# Side-chain swaps in a minibinder for a C-type cytochrome

The target was a C-type cytochrome from Alphaproteobacteria, possibly a single domain of it.

Target sequence: MPLAERIKLCGACHGEDGNSRTPNIPSLAGQPEFFLVNQLFLFREGVRKVPGMSELTAGLKDDDLVALAKHFAALEAKPSKEAIDPASAKRGAALAEPMRCASCHLPSLTGQEQMPRLAKQRIDYLIHSMTQFRDDARSGADTQMSNVLIGVSDDDIAALAHYASSR

Starting binder sequence: DDDLMLKLLILLLKMQKIIQEKDDPENDPEFNELLEKAKDVRKKLASSKSSGPERGRIQFLNQKFPFIEFFIKV

Computed backbone of the complex, before any changes:
């Protein structure tokens, strides 16, 4: 299958421009190349399992992983269209500082290497993903993120998600 | 070359998976084939450029995949 057709398949859920408008489907635009290759590898090898993603990645060759990662990483990240609650975002900012989110995801929350961009990501996806990390419910998950989120309440996760998405 | 760096990441991820899944990775034919490919890619990266960003990414890979120190030398 040509790369352009694979990109269209990805774009059906993640947005043609890599900015998702579908609930719980993350935006890929502007994600670090290493993060995208790493996640595509985990999906293809069955280490990370998500319905839809596992099936769509199963046939990708190594060169396909590289090409897809480079494509989406080069796209412009745009703000999520979800409504930001300013009070939640303010509370999330106060939570994020002592948790040191910026030390791995950078002060701009734009991510680096294997640490994804959190800025402008969908709120619902951030909540879902952080909840899975905290509850150790994500196959192939990085233990560092699970450790960071130990004991963080659902209300705090929501506040962090509003903060990160607003950046 | 960005493609070479991403290809190296994939090779290292494959090697890490074998290390995690098998009792004797050093004698695994697939592991040793991947090792030789990874050595070749690292040589190409070292000979072509040592710019700050590429050197930082190589150092990041060394930290992420500690087994490099024991199996791969450039």
């Amino acid at each position: 299958m040509p790369l352009a057709e694979r990109i269209k398949l990805c774009g059906a859920c993640h947005g043609e421009d890599g900015n998702s408008r579908t609930p719980n489907i993350p935006s890929l635009a502007g994600q670090p190349e290493f993060f995208l290759v790493n996640q595509l590898f985990l999906f293809r090898e069955g280490v990370r399992k998500v319905p839809g993603m596992s099936e769509l990645t199963a046939g990708l060759k190594d060169d396909d992983l590289v090409a897809l990662a480079k494509h989406f990483a080069a796209l412009e990240a745009k703000p999520s269209k979800e409504a930001i609650d300013p009070a939640s975002a303010k509370r999330g900012a106060a939570l994020a500082e002592p948790m040191r989110c910026a030390s791995c995801h950078l002060p701009s929350l734009t991510g680096q290497e294997q640490m994804p961009r959190l800025a402008k990501q969908r709120i619902d996806y951030l909540i879902h993903s952080m909840t899975q990390f905290r509850d150790d419910a994500r196959s192939g998950a990085d233990t560092q993120m699970s450790n960071v989120l130990i004991g963080v309440s659902d209300d705090d996760i929501a506040a962090l998600a509003h903060y990160a998405s607003s950046r | 070359d960005d493609d070479l760096m991403l290809k190296l990441l994939i090779l290292l991820l494959k090697m890490q998976k074998i290390i995690q899944e098998k009792d004797d990775p050093e004698n695994d034919p697939e592991f040793n084939e991947l090792l030789e490919k990874a050595k070749d890619v690292r040589k190409k990266l070292a000979s072509s450029k040592s710019s700050g960003p590429e050197r930082g990414r190589i150092q990041f890979l060394n930290q992420k995949f500690p087994f490099i120190e024991f199996f791969i030398k450039v």

All structures and binding effects described here are computed estimates, which only experiments could confirm.

## Variant 1: L9F

Leu9, in the binder's first helix, lay against the target's Phe34 and Val37. With phenylalanine there, the variant scored above the start and became the working design.

Phe9 kept both contacts and reached the target's Asn38. The larger ring probably covered this mostly nonpolar patch more fully, outweighing two losses: binder Leu13 left Asn38, and binder Arg57 lost its salt bridge to target Glu113.

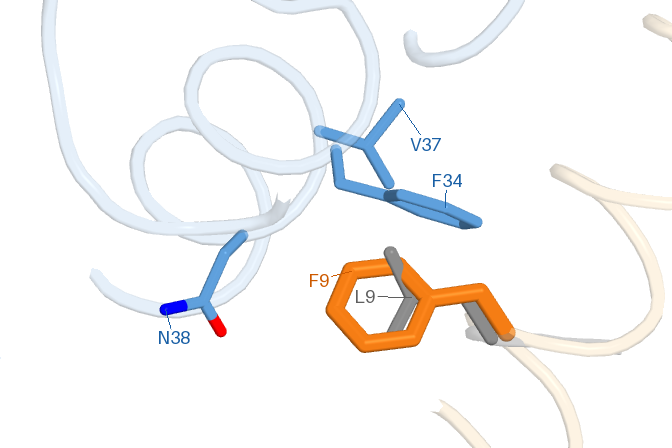
L9F beside target Phe34, Val37 and Asn38, with the old side chain gray, the new one orange and the target's residues blue. Each close-up shows one of several predicted models, with close polar atoms joined by dashes; the text counts only contacts that most of the models share.

## Variant 2: D3V and L61E

Asp3, in the binder's opening loop, formed a salt bridge with target Lys70, while Leu61 in the third helix touched target Phe34. The double swap scored far below the working design.

No reliable binding pose emerged. Valine could not pair with lysine, and glutamate put a charge where an aromatic ring had been covered; either could have been responsible.

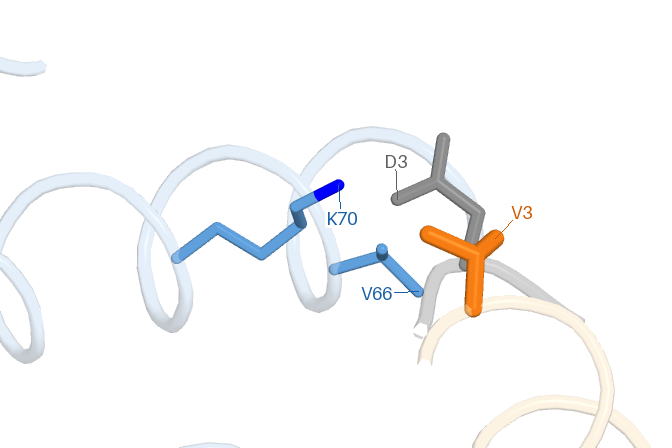
D3V near target Val66 and Lys70, with the variant laid onto the earlier design's pose.

## Variant 3: D2Y

The binder's Asp2 sat close to target Glu33, a like charge. Tyrosine at this loop position scored below the working design.

Tyr2 hydrogen-bonded to Glu33 and rested on Glu33 and Phe34, and further contacts appeared elsewhere, including two salt bridges. However, binder Met5 lost Phe34, and binder Leu6 lost target Val37 and Val66. The bulky ring may have disturbed nonpolar packing worth more than those gains.

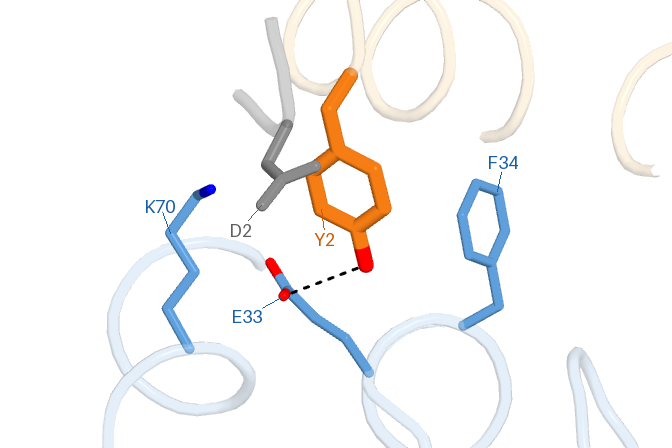
D2Y with target Glu33, Phe34 and Lys70.

## Variant 4: L6N and F60Y

Leu6, in the binder's first helix, was nestled among target Glu33, Phe34, Val37, Val66 and Lys70. Binder Phe60, in the third helix, touched Phe34 and the target loop residues Glu113 and Gln114. Together the swaps scored far below the working design.

Tyr60 retained its position's contacts and added a hydrogen bond to Gln114. Asn6 hydrogen-bonded to Glu33 but packed only against Val66, and binder Ile10 lost target Leu65. A polar amide in a largely hydrophobic site seemed the likelier problem, although the swaps were not separated.

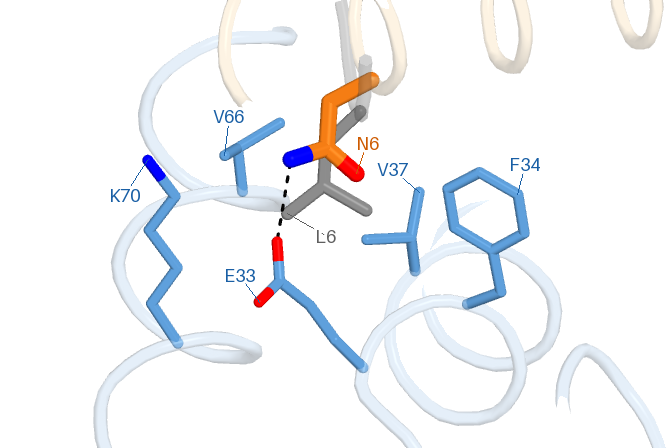
L6N among target Glu33, Phe34, Val37, Val66 and Lys70.

## Variant 5: L6V and F60A

Here smaller nonpolar residues replaced binder Leu6, which spanned the target's Phe34, Val37 and Val66 patch, and Phe60, which linked Phe34 to the target loop. The result fell far below the working design.

Val6 reached only Phe34 and Val66, Ala60 only Glu113, and binder Ile10 again lost Leu65. Hydrophobic character apparently was not enough without the size to fill the space, though each swap's share remained unknown.

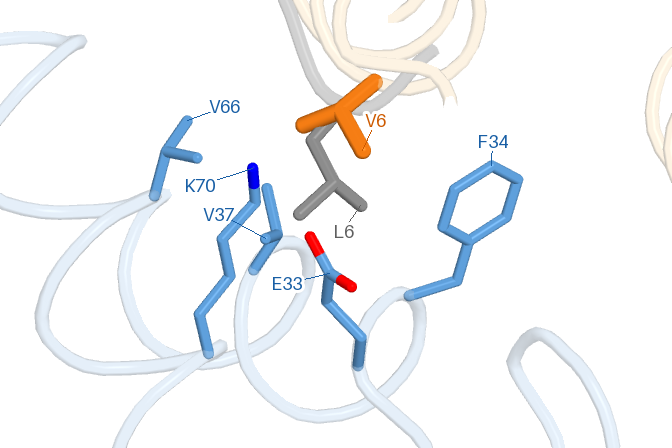
L6V among target Glu33, Phe34, Val37, Val66 and Lys70.

## Variant 6: L13I and K14M

Leu13 and Lys14, in the binder's first helix, both leaned on target Phe41. Lys14 also paired with target Asp62, despite the like charge of target Arg44 nearby. This variant scored far below the working design.

It could not be placed on the target with confidence. Methionine removed the charge needed for the salt bridge, while isoleucine, which branches near the backbone, may have fitted Phe41 poorly.

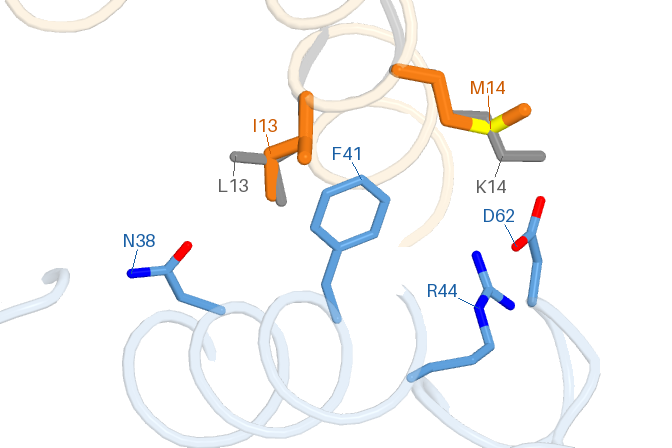
L13I and K14M near target Asn38, Phe41, Arg44 and Asp62, with the variant laid onto the earlier design's pose.

## Variant 7: R57M and K64I

In the binder's third helix, Arg57 formed a salt bridge with target Glu33 and touched Phe34, and Lys64 hydrogen-bonded to target Gln114. Making both nonpolar gave a score below the working design's.

Met57 still touched Phe34 and Ile64 touched Gln114, but both polar interactions disappeared, as did binder Leu61's contact with Phe34. These losses together plausibly explained the decline.

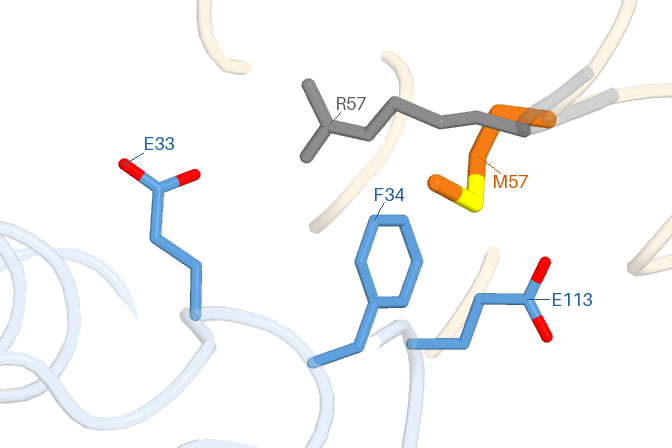
R57M with target Glu33, Phe34 and Glu113.

## Variant 8: F9L and I10K

The binder's Phe9 covered target Phe34, Val37 and Asn38, and its neighbor Ile10 sat against Val37, Asp62 and Leu65. The pair of swaps landed far below the working design.

The predicted pose was unreliable. Because Leu9 had supported an interface in the starting design, suspicion fell mainly on Lys10. Burying a charge against Val37 and Leu65 was probably costly, even with Asp62 close by.

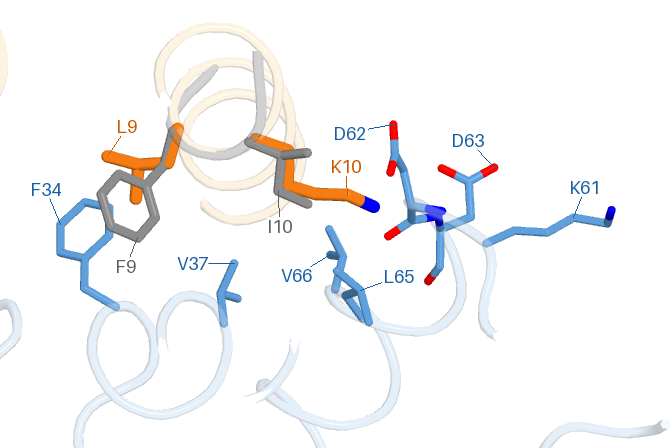
F9L and I10K near target Phe34, Val37, Asp62 and Leu65, with the variant laid onto the earlier design's pose.

## Variant 9: R57K

This swap kept the positive charge of binder Arg57, which paired with target Glu33 and lay against Phe34. It scored about level with the working design and was not kept.

Lys57 maintained the Phe34 contact without the salt bridge. That bridge therefore seemed dispensable, and its loss alone was unlikely to explain variant 7.

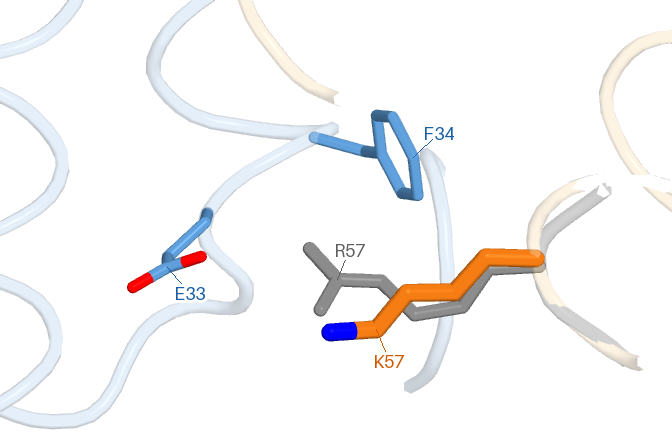
R57K with target Glu33 and Phe34.

## Variant 10: D3Y and L13W

Large aromatic residues replaced binder Asp3, the partner of target Lys70, and binder Leu13, which rested on target Phe41. The variant scored far below the working design.

No dependable pose was found. Tryptophan may have been too bulky beside Phe41, and tyrosine lacked the charge to pair with Lys70. As in variant 2, a second swap obscured how much Asp3 mattered.

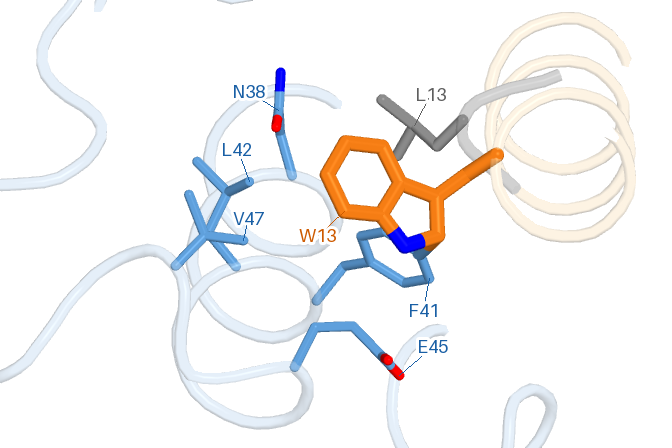
L13W near target Asn38, Phe41, Leu42, Glu45 and Val47.

## Variant 11: D2G and K14R

Binder Asp2 lay near target Glu33, and binder Lys14 touched target Phe41 while pairing with Asp62. With glycine and arginine in their places, the score was essentially unchanged, so the working design stayed.

Arg14 reproduced lysine's contacts, including the proximity to target Arg44, suggesting that either long, positive side chain suited the site. Gly2 only grazed target Lys70, and binder Asp3 picked up target Val66. Removing the like charge at position 2 brought no evident benefit in this combination.

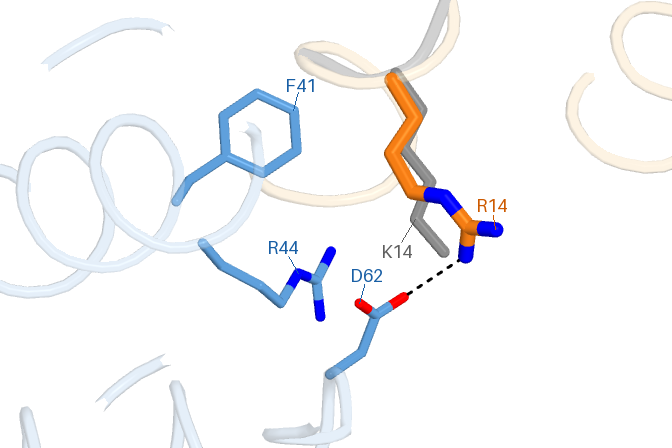
K14R with target Phe41, Arg44 and Asp62.

## Variant 12: D2R and Q63R

Arginine replaced both binder Asp2, near target Glu33, and binder Gln63, a third-helix residue with no consistent target contact. The variant scored roughly even with the working design and was set aside.

Arg2 formed a salt bridge with Glu33, and Arg63 formed one with target Glu113. Meanwhile, binder Arg57 lost Glu33 and binder Leu6 lost target Val37. Arg2 may simply have taken over Arg57's partner, with gains and losses cancelling.

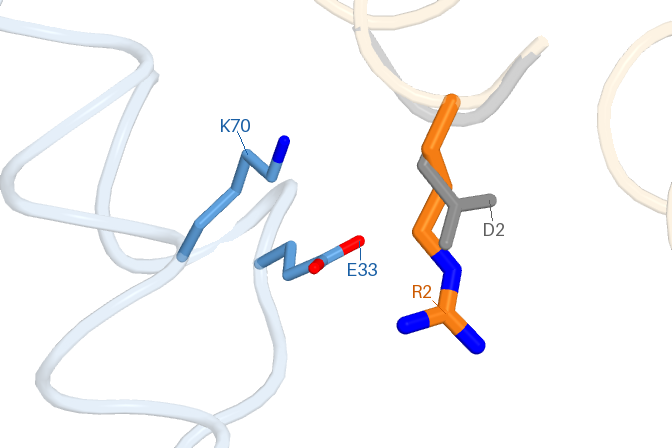
D2R with target Glu33 and Lys70.

## Variant 13: L13Q

Binder Leu13, whose contact was target Phe41, became glutamine. This single swap put the variant far below the working design.

Gln13 still touched Phe41 and hydrogen-bonded to target Asn38, and binder Lys17 gained a salt bridge with target Glu45. The contacts alone did not explain the drop. Possibly the hydrogen bond failed to repay the cost of stripping water from an amide beside the aromatic ring.

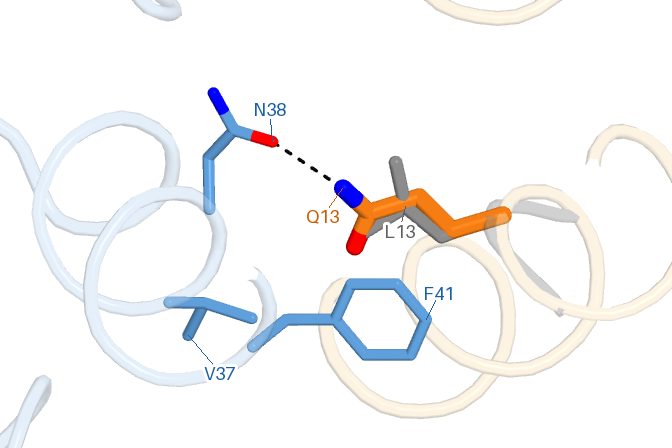
L13Q with target Val37, Asn38 and Phe41.

## Variant 14: D2E and Q63R

Binder Asp2, close to target Glu33, was lengthened to glutamate, and binder Gln63, which had no regular partner, became arginine. The variant scored above the working design and replaced it, so both swaps were carried forward alongside L9F.

Glu2 made no lasting target contact, while Arg63 again paired with target Glu113. Unlike in variant 12, Leu6 kept Val37 and Arg57 kept Glu33. The gain may have come from adding a bridge and easing repulsion without disturbing the packing, but neither swap was tested alone.

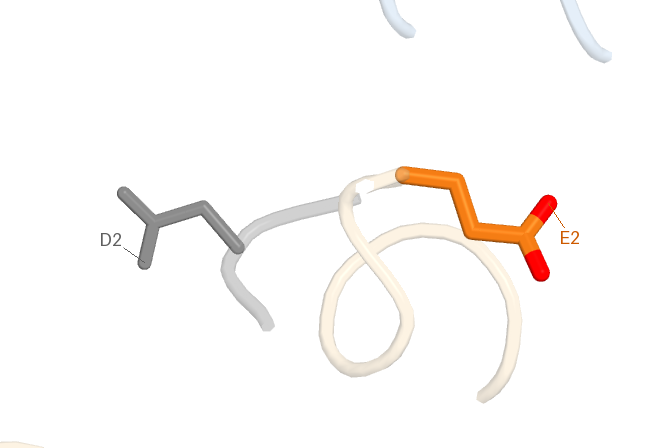
D2E, with the old binder laid onto the new pose and no target residue close enough to be drawn.

## Variant 15: L6N and L13M

Binder Leu6 touched target Glu33, Phe34, Val37, Val66 and Lys70, and binder Leu13 touched Phe41. With asparagine and methionine substituted, the variant scored far below the new working design.

Met13 kept Phe41 and added target Asn38. Asn6 behaved as in variant 4, hydrogen-bonding to Glu33 but packing only on Val66, while binder Ile10 lost target Leu65. The repeated pattern pointed toward position 6, without clearing Met13.

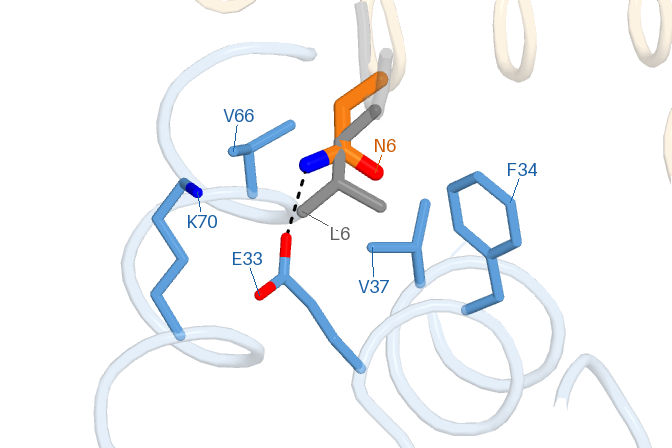
L6N among target Glu33, Phe34, Val37, Val66 and Lys70.

## The resulting design

Variant 14 was the best overall. It carried D2E, L9F and Q63R, scored above the start, and had a confidently predicted interface.

Final binder sequence: DEDLMLKLFILLLKMQKIIQEKDDPENDPEFNELLEKAKDVRKKLASSKSSGPERGRIQFLNRKFPFIEFFIKV

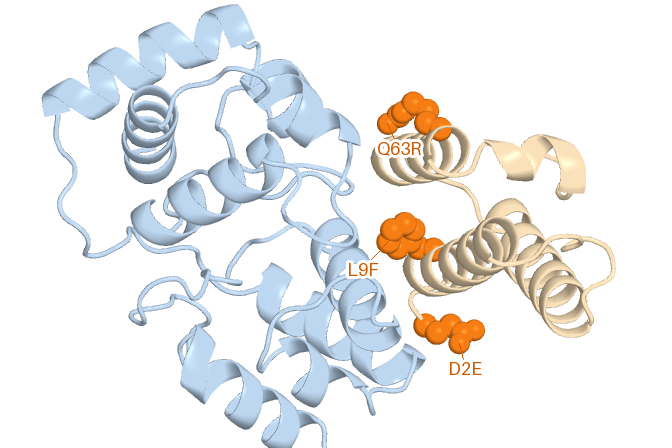
The whole final complex, with the target pale blue, the binder pale orange and the side chains that differ from the start as orange spheres.

## What this target wants from a binder

The predictions favored well-fitted nonpolar side chains over the target's Phe34, Val37, Phe41, Leu65 and Val66. The binder's first helix supplied most of them: leucine at 6 and 13, phenylalanine at 9 and isoleucine at 10. Binder Met5, Phe60 and Leu61 completed the cover around Phe34. Single swaps supported the choices at 9 and 13, whereas the evidence at 6, 10, 60 and 61 came from pairs.

Around this core, the favored design placed complementary charges: binder Asp3 by target Lys70, binder Lys14 by target Asp62, and binder Arg63 by target Glu113. Lysine and arginine both appeared acceptable at binder positions 14 and 57, and position 2 needed no target contact.

The predictions argued against shrinking the core residues, making them polar or charged, or putting a bulky ring at position 2. New hydrogen bonds and salt bridges did not improve predicted binding when they came at the expense of hydrophobic packing.